Mutational analysis of a minibinder against killer suppression protein HigA

Target, HigA: MDITFGTNRLEKLANDYRRCQKEMGQNRAMLYNKRLGDLRNAHTLEDVRHLPGHYHELTGDRKGQWACDLDQPYRLIFVPHQMPIPTDEDGKYIWLEITGVEVIEITDYHGK

Starting binder: ESFLEARKRSRDPDYPYEAPEVSRLWDEAFIEYVRRNGGAVNLADAREAVAWIRRRVRERLAAQ

Structure prediction before any mutation:
């Protein structure tokens, strides 16, 4: 999929692995880079649902966003490029039509 | 063959990678593999890497 970044920091960390290691440690940097590679190689957002990383939709105030795990307790948050998100006749999101995402946040499990 | 396609081919039906416990063990085995193989994130032999990681996850699940 196409990947964009919500902040310059997230983009710099994606493009400079040694900086990423320095700023967030080796384990988190390995997983961040791994998740970006898997997102890049996936054709649609539906395809990531079956990958390691606990890829899942968020609910409530974050409805329409997605998360995957980094090292405990950190998570990577991303959103579809397409807005509004396509829906079927029942109003359910069609993740198969999503071919690009924006990475917006690295946060811990408690949302900090 | 991409790492994603090698992953799909080697997926174990008995241990779905979507489960949080399995996903965490997979990530730990991935980190272990990368460290043992020179620290490179870009794996030159994705098929062998995925096979090793999957076997390592199975070992740890069986030990629980």
């Amino acid at each position: 999929m196409d990947i964009t970044f919500g902040t310059n920091r997230l983009e710099k960390l994606a493009n400079d692995y040694r900086r990423c290691q320095k700023e967030m440690g080796q384990n988190r940097a390995m997983l961040y880079n791994k998740r970006l590679g898997d997102l890049r190689n996936a054709h649609t957002l539906e395809d990531v649902r079956h990958l390691p990383g606990h890829y899942h939709e968020l609910t409530g105030d974050r409805k329409g966003q997605w998360a995957c795990d980094l090292d405990q307790p950190y998570r990577l948050i991303f959103v579809p490029h397409q807005m509004p998100i396509p829906t079927d006749e029942d109003g359910k999101y069609i993740w198969l039509e999503i071919t690009g995402v924006e990475v917006i946040e690295i946060t811990d499990y408690h949302g900090k | 063959e991409s790492f994603l396609e090698a992953r799909k081919r080697s997926r174990d039906p008995d241990y779905p990678y979507e489960a949080p416990e399995v996903s965490r063990l997979w990530d730990e085995a991935f980190i272990e593999y990368v460290r043992r193989n020179g620290g490179a994130v870009n794996l030159a032999d994705a098929r062998e890497a995925v096979a090793w990681i999957r076997r390592r996850v199975r070992e740890r699940l069986a030990a629980q």

All structures and binding effects described here are computed predictions, not measurements.

1. The binder mutation V41P gives a poorer predicted binder than the starting design, which remains the template (the best design so far). The loop valine rests against target Y17 and N33, whereas the proline variant cannot be placed reliably. Proline restricts the backbone, which may be unfavorable in this sequence context.

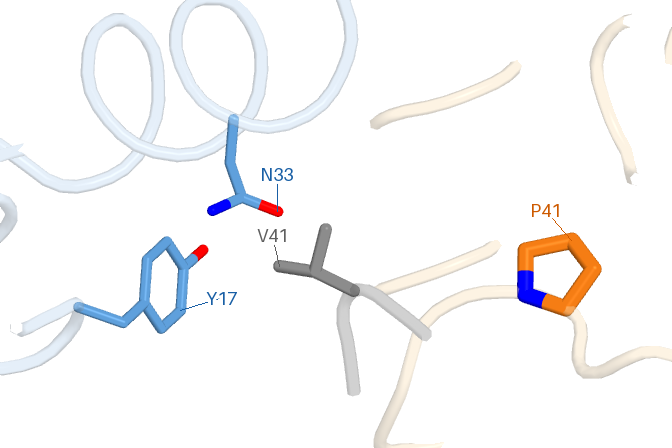
V41P overlaid on the template near target Y17 and N33, with the old side chain gray, the new one orange and target residues blue. Dashes in these pictures mark polar contacts in a single prediction; the description keeps to bonds found in a majority of the models.

2. Y17L/E18H/A40N is expected to enhance affinity and becomes the template. Among these loop positions, L17 keeps the tyrosine's contact with target P52, H18 packs against target H50 where glutamate only grazed the surface, and position 40 makes no lasting contact with either side chain. The added packing may help, but no mutation can be credited individually.

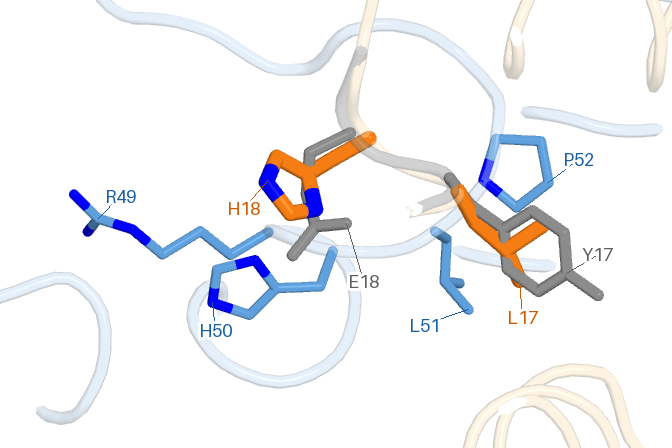
Y17L and E18H beside target R49, H50, L51 and P52.

3. V41Q is a much poorer predicted binder and is not kept. Valine sits against target Y17, M30 and N33, and glutamine yields no dependable complex. A longer, polar side chain probably suits this largely hydrophobic patch less well.

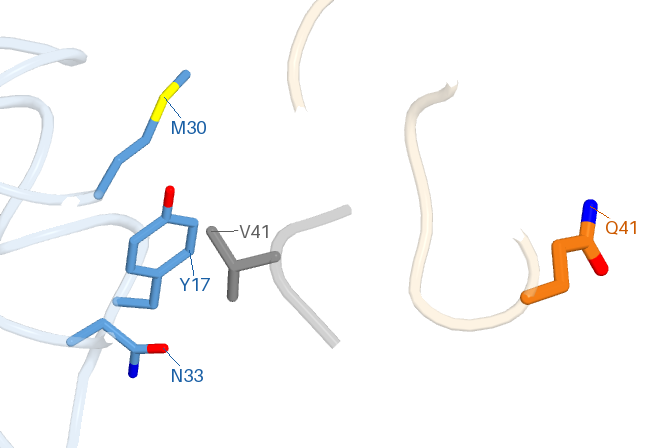
V41Q overlaid on the template near target Y17, M30 and N33.

4. With F3Y/L17Y/S23T, expected affinity falls sharply, so the template stands. In the template, F3 meets target K34, L17 meets target P52, and S23 hydrogen-bonds to the target backbone at G53 and H54. The variant has no convincing bound arrangement, leaving the responsible mutation unclear.

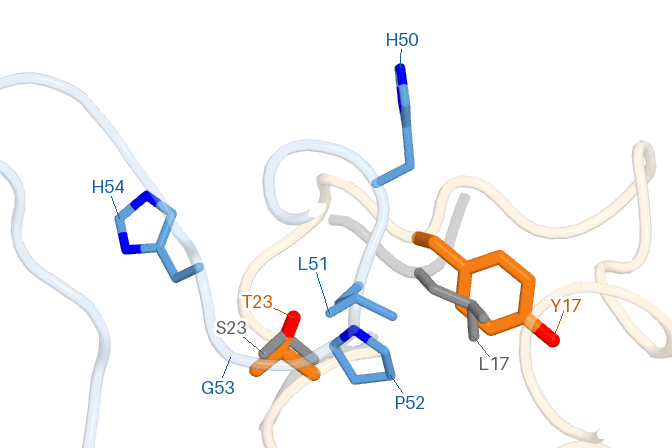
S23T and L17Y beside the target loop from H50 to H54.

5. R7Q, in helix 1, gives a much better predicted binder and is carried forward. Arginine only brushes target L51, whereas glutamine packs against it and hydrogen-bonds to target K34 and D38. Binder L4 also gains contact with target D38, and binder K8 and R11 with target L51. The shorter, neutral amide can both donate and accept hydrogen bonds, and probably lets the helix settle closer without placing a positive charge beside target K34.

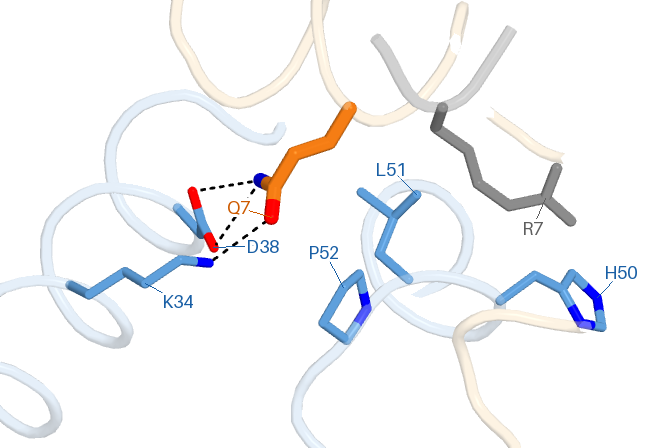
R7Q with target K34, D38, H50, L51 and P52.

6. On this template, V41P leaves predicted affinity about the same and is not adopted. Proline retains valine's contact with target Y17 and also reaches target N33. The contrast with variant 1 suggests that its effect depends on the rest of the binder.

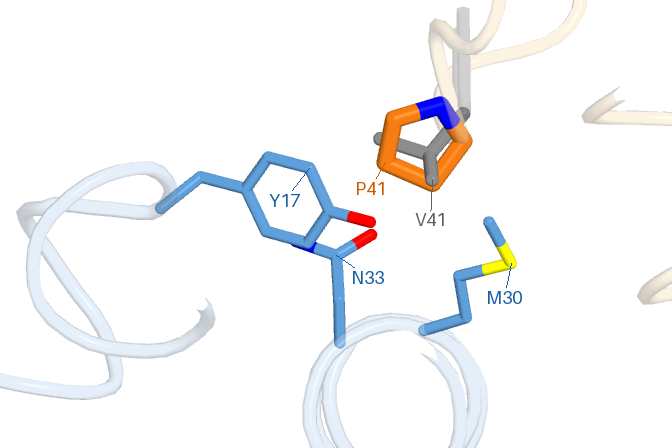
V41P with target Y17, M30 and N33.

7. L4A/P20Y/D27Q is expected to reduce affinity greatly and is discarded. Binder L4 nestles among target D38, N41, A42 and L51, binder P20 lies against target H54, and binder D27 contacts target L31 and forms a salt bridge with target R35. The variant cannot be positioned with confidence. Lost hydrophobic bulk, a larger ring at position 20 and lost charge pairing are all possible causes.

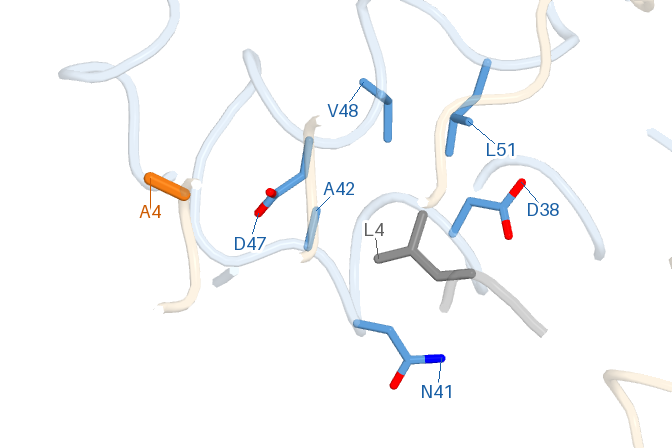
L4A overlaid on the template near target D38, N41, A42 and L51.

8. L4K/S23Y/W26L is a far poorer predicted binder, and the template is unchanged. No reliable complex emerges. The mutations put a charge where leucine meets target A42 and L51, enlarge the serine that bonds to the target backbone, and remove the indole lying against target P52. Any of these could contribute.

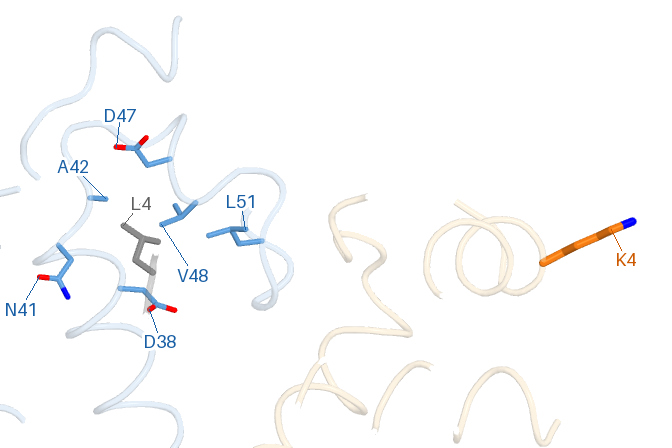
L4K overlaid on the template near target D38, A42, D47 and L51.

9. I31S, in helix 2, strongly reduces expected affinity and is not retained. Isoleucine covers target N27, M30 and L31, while the serine variant has no well-defined placement. This single mutation suggests that the site needs nonpolar bulk, which serine cannot supply.

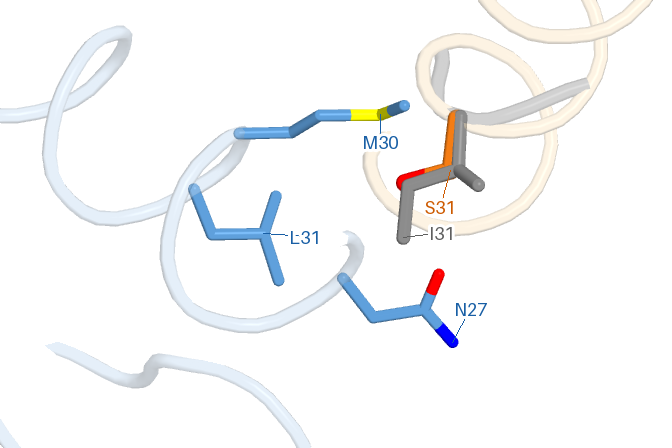
I31S overlaid on the template near target N27, M30 and L31.

10. L17F/R24K/R35V yields a much poorer predicted binder and is set aside. F17 keeps contact with target P52 but loses L51, and V35 trades a hydrogen bond to target N27 for packing against M30. Position 24 stays peripheral. Helix 1 also appears to loosen: binder L4 and Q7 lose their contacts with target D38, and Q7 leaves target L51.

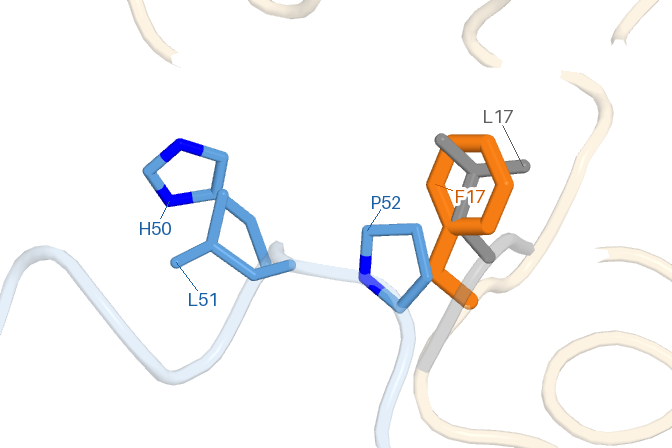
L17F with target H50, L51 and P52.

11. H18E/V41P/A44V is a better predicted binder and becomes the template. E18 adds a hydrogen bond to the packing against target H50, P41 extends contact from target Y17 to M30 and N33, and position 44 stays out of steady contact. Elsewhere, binder F30 reaches target L31, and binder R35 and N42 hydrogen-bond to target Q26 and N33, respectively, although binder L4 stops packing against target D38. Since V41P alone is neutral in variant 6, the gain probably depends on the other mutations or on the combination.

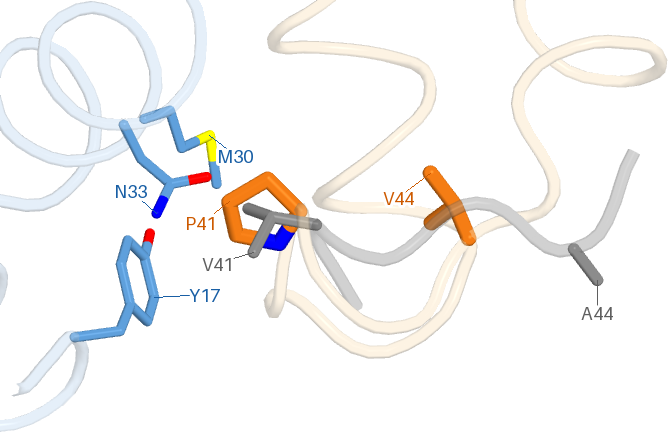
V41P and A44V with target Y17, M30 and N33.

12. Q7R/K8R/L17Y is expected to reduce affinity substantially, so the template holds. R7 lies against target P52 in place of glutamine's hydrogen bonds to target K34 and D38. Binder Y17 only skims target H50 and L51, where leucine packed against L51 and P52. R8 preserves the salt bridge to target D47. Read alongside variant 5, the loss of Q7 is a likely contributor.

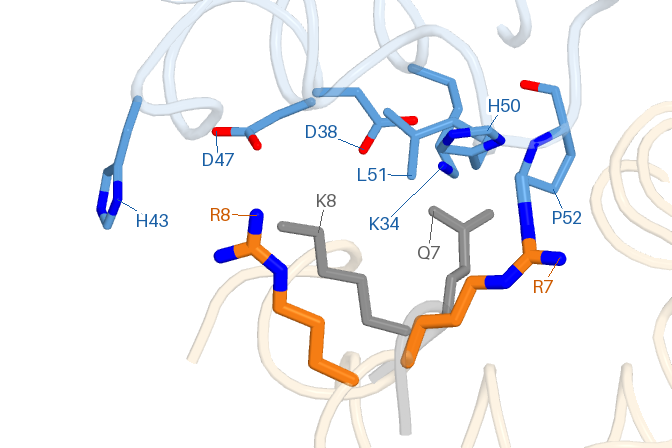
Q7R and K8R with target K34, D38, D47 and P52.

13. L17V/F30V/G39Y makes a far poorer predicted binder and is dropped. Its bound position is unresolved. The valines shorten side chains that reach target L51 and P52 (from position 17) and target M30, L31 and K34 (from position 30), while tyrosine replaces a flexible loop glycine at the edge of the interface. Reduced packing is a plausible explanation, though the effects cannot be separated.

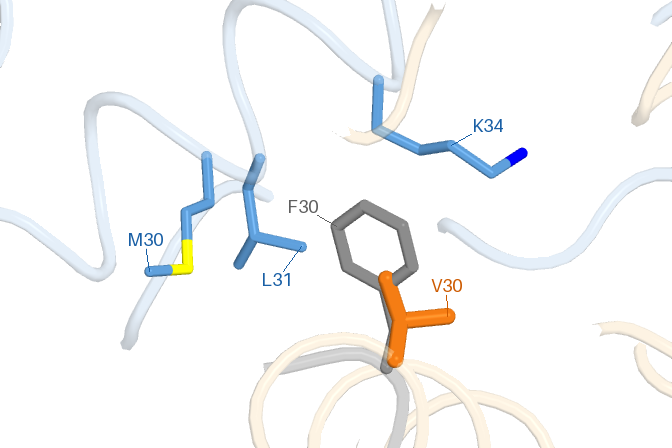
F30V with target M30, L31 and K34.

14. F30N alone lowers expected affinity markedly and is not kept. The phenyl ring on helix 2 spans target M30, L31 and K34, and no credible complex is obtained with asparagine. A small polar amide probably cannot replace the ring against these nonpolar side chains and the aliphatic stem of the lysine.

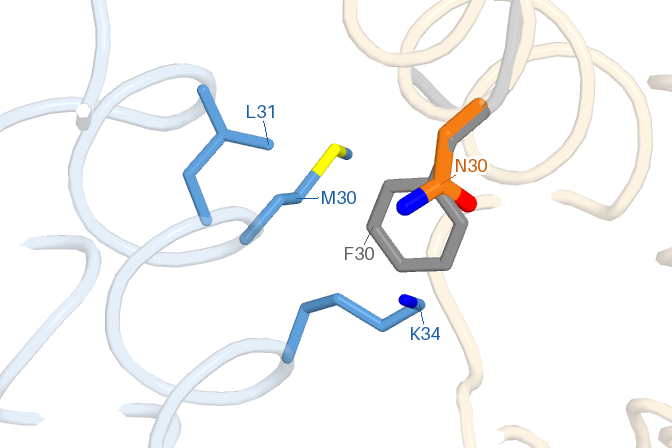
F30N overlaid on the template near target M30, L31 and K34.

15. F3R/R11N/R35L is a much poorer predicted binder, leaving the template in place. R3 loses phenylalanine's packing against target K34, and N11 scarcely reaches target H50, on which arginine rested. L35 touches target Q26 and M30 but cannot reproduce arginine's hydrogen bonds to target Q26 and N27. The salt bridge from binder K8 to target D47 and the contact from binder F30 to target L31 also disappear.

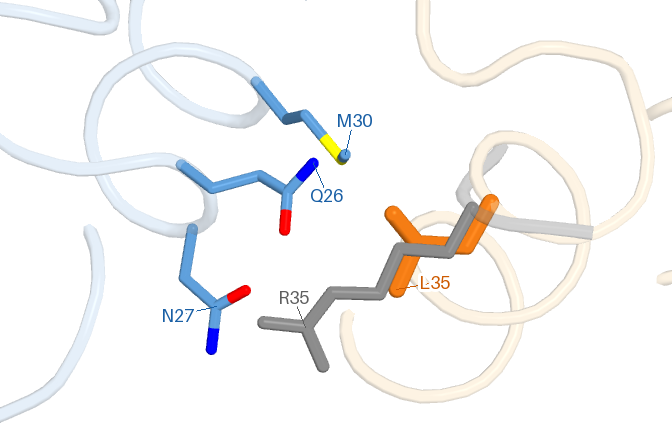
R35L with target Q26, N27 and M30.

16. K8R/E18D/L43A has little effect on predicted affinity and is not carried forward. R8 still pairs with target D47, and D18 still packs against and hydrogen-bonds to target H50, consistent with each keeping its charge. Position 43 makes no persistent contact either way. Binder P41 loses contact with target M30 at no evident net cost.

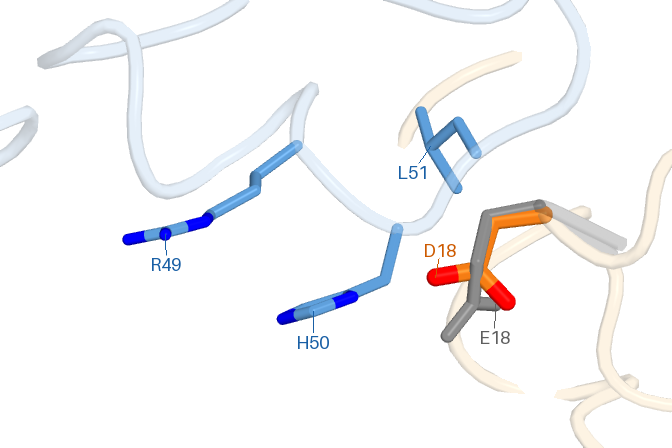
E18D with target R49, H50 and L51.

17. S2I gives a comparable predicted binder, and the template is retained. Both side chains lie against target N41. Changes elsewhere may offset one another: binder S23 gains a hydrogen bond to the target H54 backbone and binder W26 reaches target K34, while binder L4, Q7 and K8 lose interactions with target A42, D38 and D47, respectively.

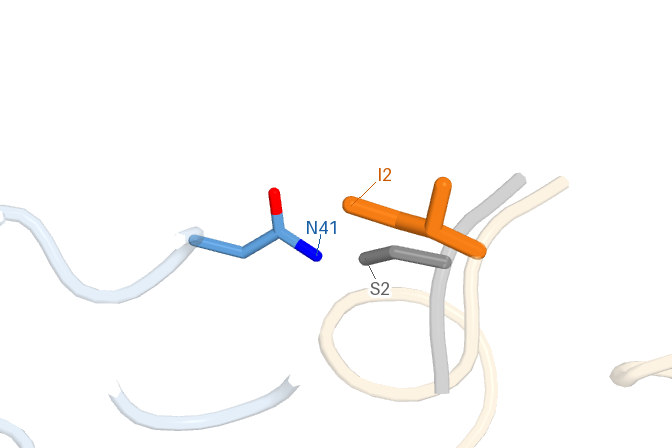
S2I with target N41.

18. S2L/F3R/G39L is expected to reduce affinity steeply and is not adopted. L2 leaves target N41, R3 gives up the packing against target K34, and L39 finds no stable partner. Binder F30 also loses target M30 and L31, and binder K8 its salt bridge, despite new contacts from binder S23 and R35. As in variant 15, a positive charge near target K34 may be unfavorable, but F3R is not tested alone.

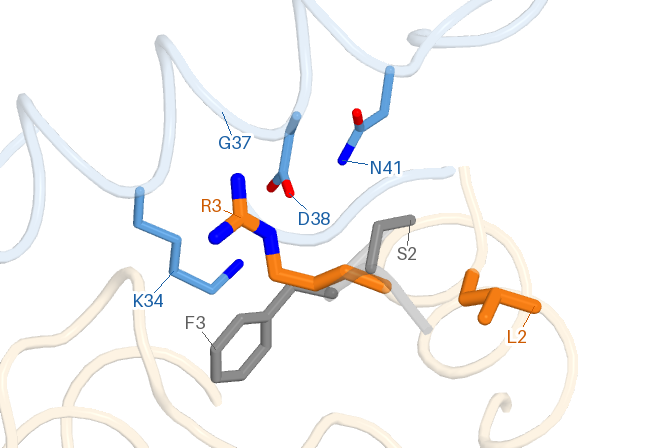
F3R and S2L with target K34, G37, D38 and N41.

19. K8S/S23Y/P41Q is a far poorer predicted binder and is discarded. S8 forfeits the salt bridge to target D47. Y23 packs against and hydrogen-bonds to target H54, replacing serine's contacts with target P52 and the G53 backbone. Q41 shifts from target Y17 and M30 toward K34, keeping N33. Binder Q7, L17 and E18 also lose interactions with target D38, L51 and H50, respectively, suggesting a widespread disturbance.

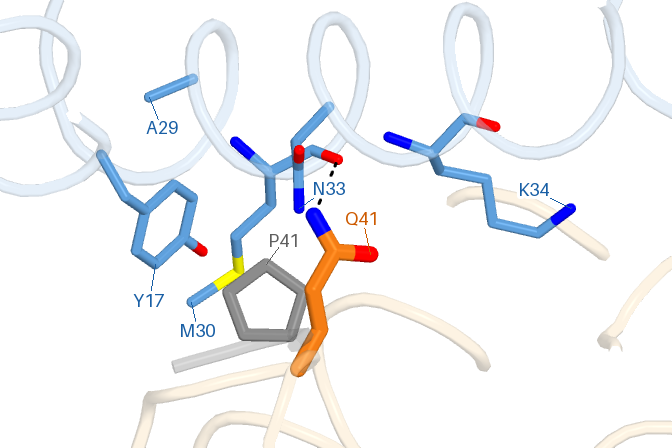
P41Q with target Y17, M30, N33 and K34.

The best design overall is variant 11, a far better predicted binder than the starting design, with a confidently modelled interface. It differs from the start by R7Q/Y17L/A40N/V41P/A44V.

Final binder: ESFLEAQKRSRDPDYPLEAPEVSRLWDEAFIEYVRRNGGNPNLVDAREAVAWIRRRVRERLAAQ

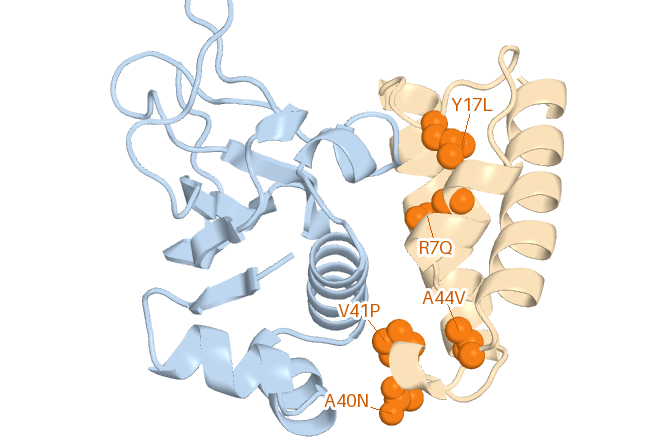
The final complex, with the target pale blue, the binder pale orange and side chains that differ from the start as orange spheres.

The predictions favor a binder that lays hydrophobic side chains over target M30 and L31. Binder F30 and I31 have the clearest support, since a small polar residue at either position greatly reduces expected affinity. Nearby, binder position 41 favors valine or, depending on context, proline over glutamine. The models also support F3 against target K34, L4 against target A42 and L51, and L17 and W26 against target P52, although this evidence comes from combined mutations.

Among polar contacts, the predictions most clearly favor glutamine over arginine at binder position 7, facing target K34 and D38. Less directly, they support lysine or arginine at position 8 for target D47, an acidic residue at 18 for target H50, a small serine at 23 for the target G53 backbone, aspartate at 27 for target R35, and arginine at 35 for target Q26 and N27. They disfavor variants that shrink or add charge to the hydrophobic anchors, enlarge position 23, or replace the hydrogen-bonding side chain at position 35 with an aliphatic one.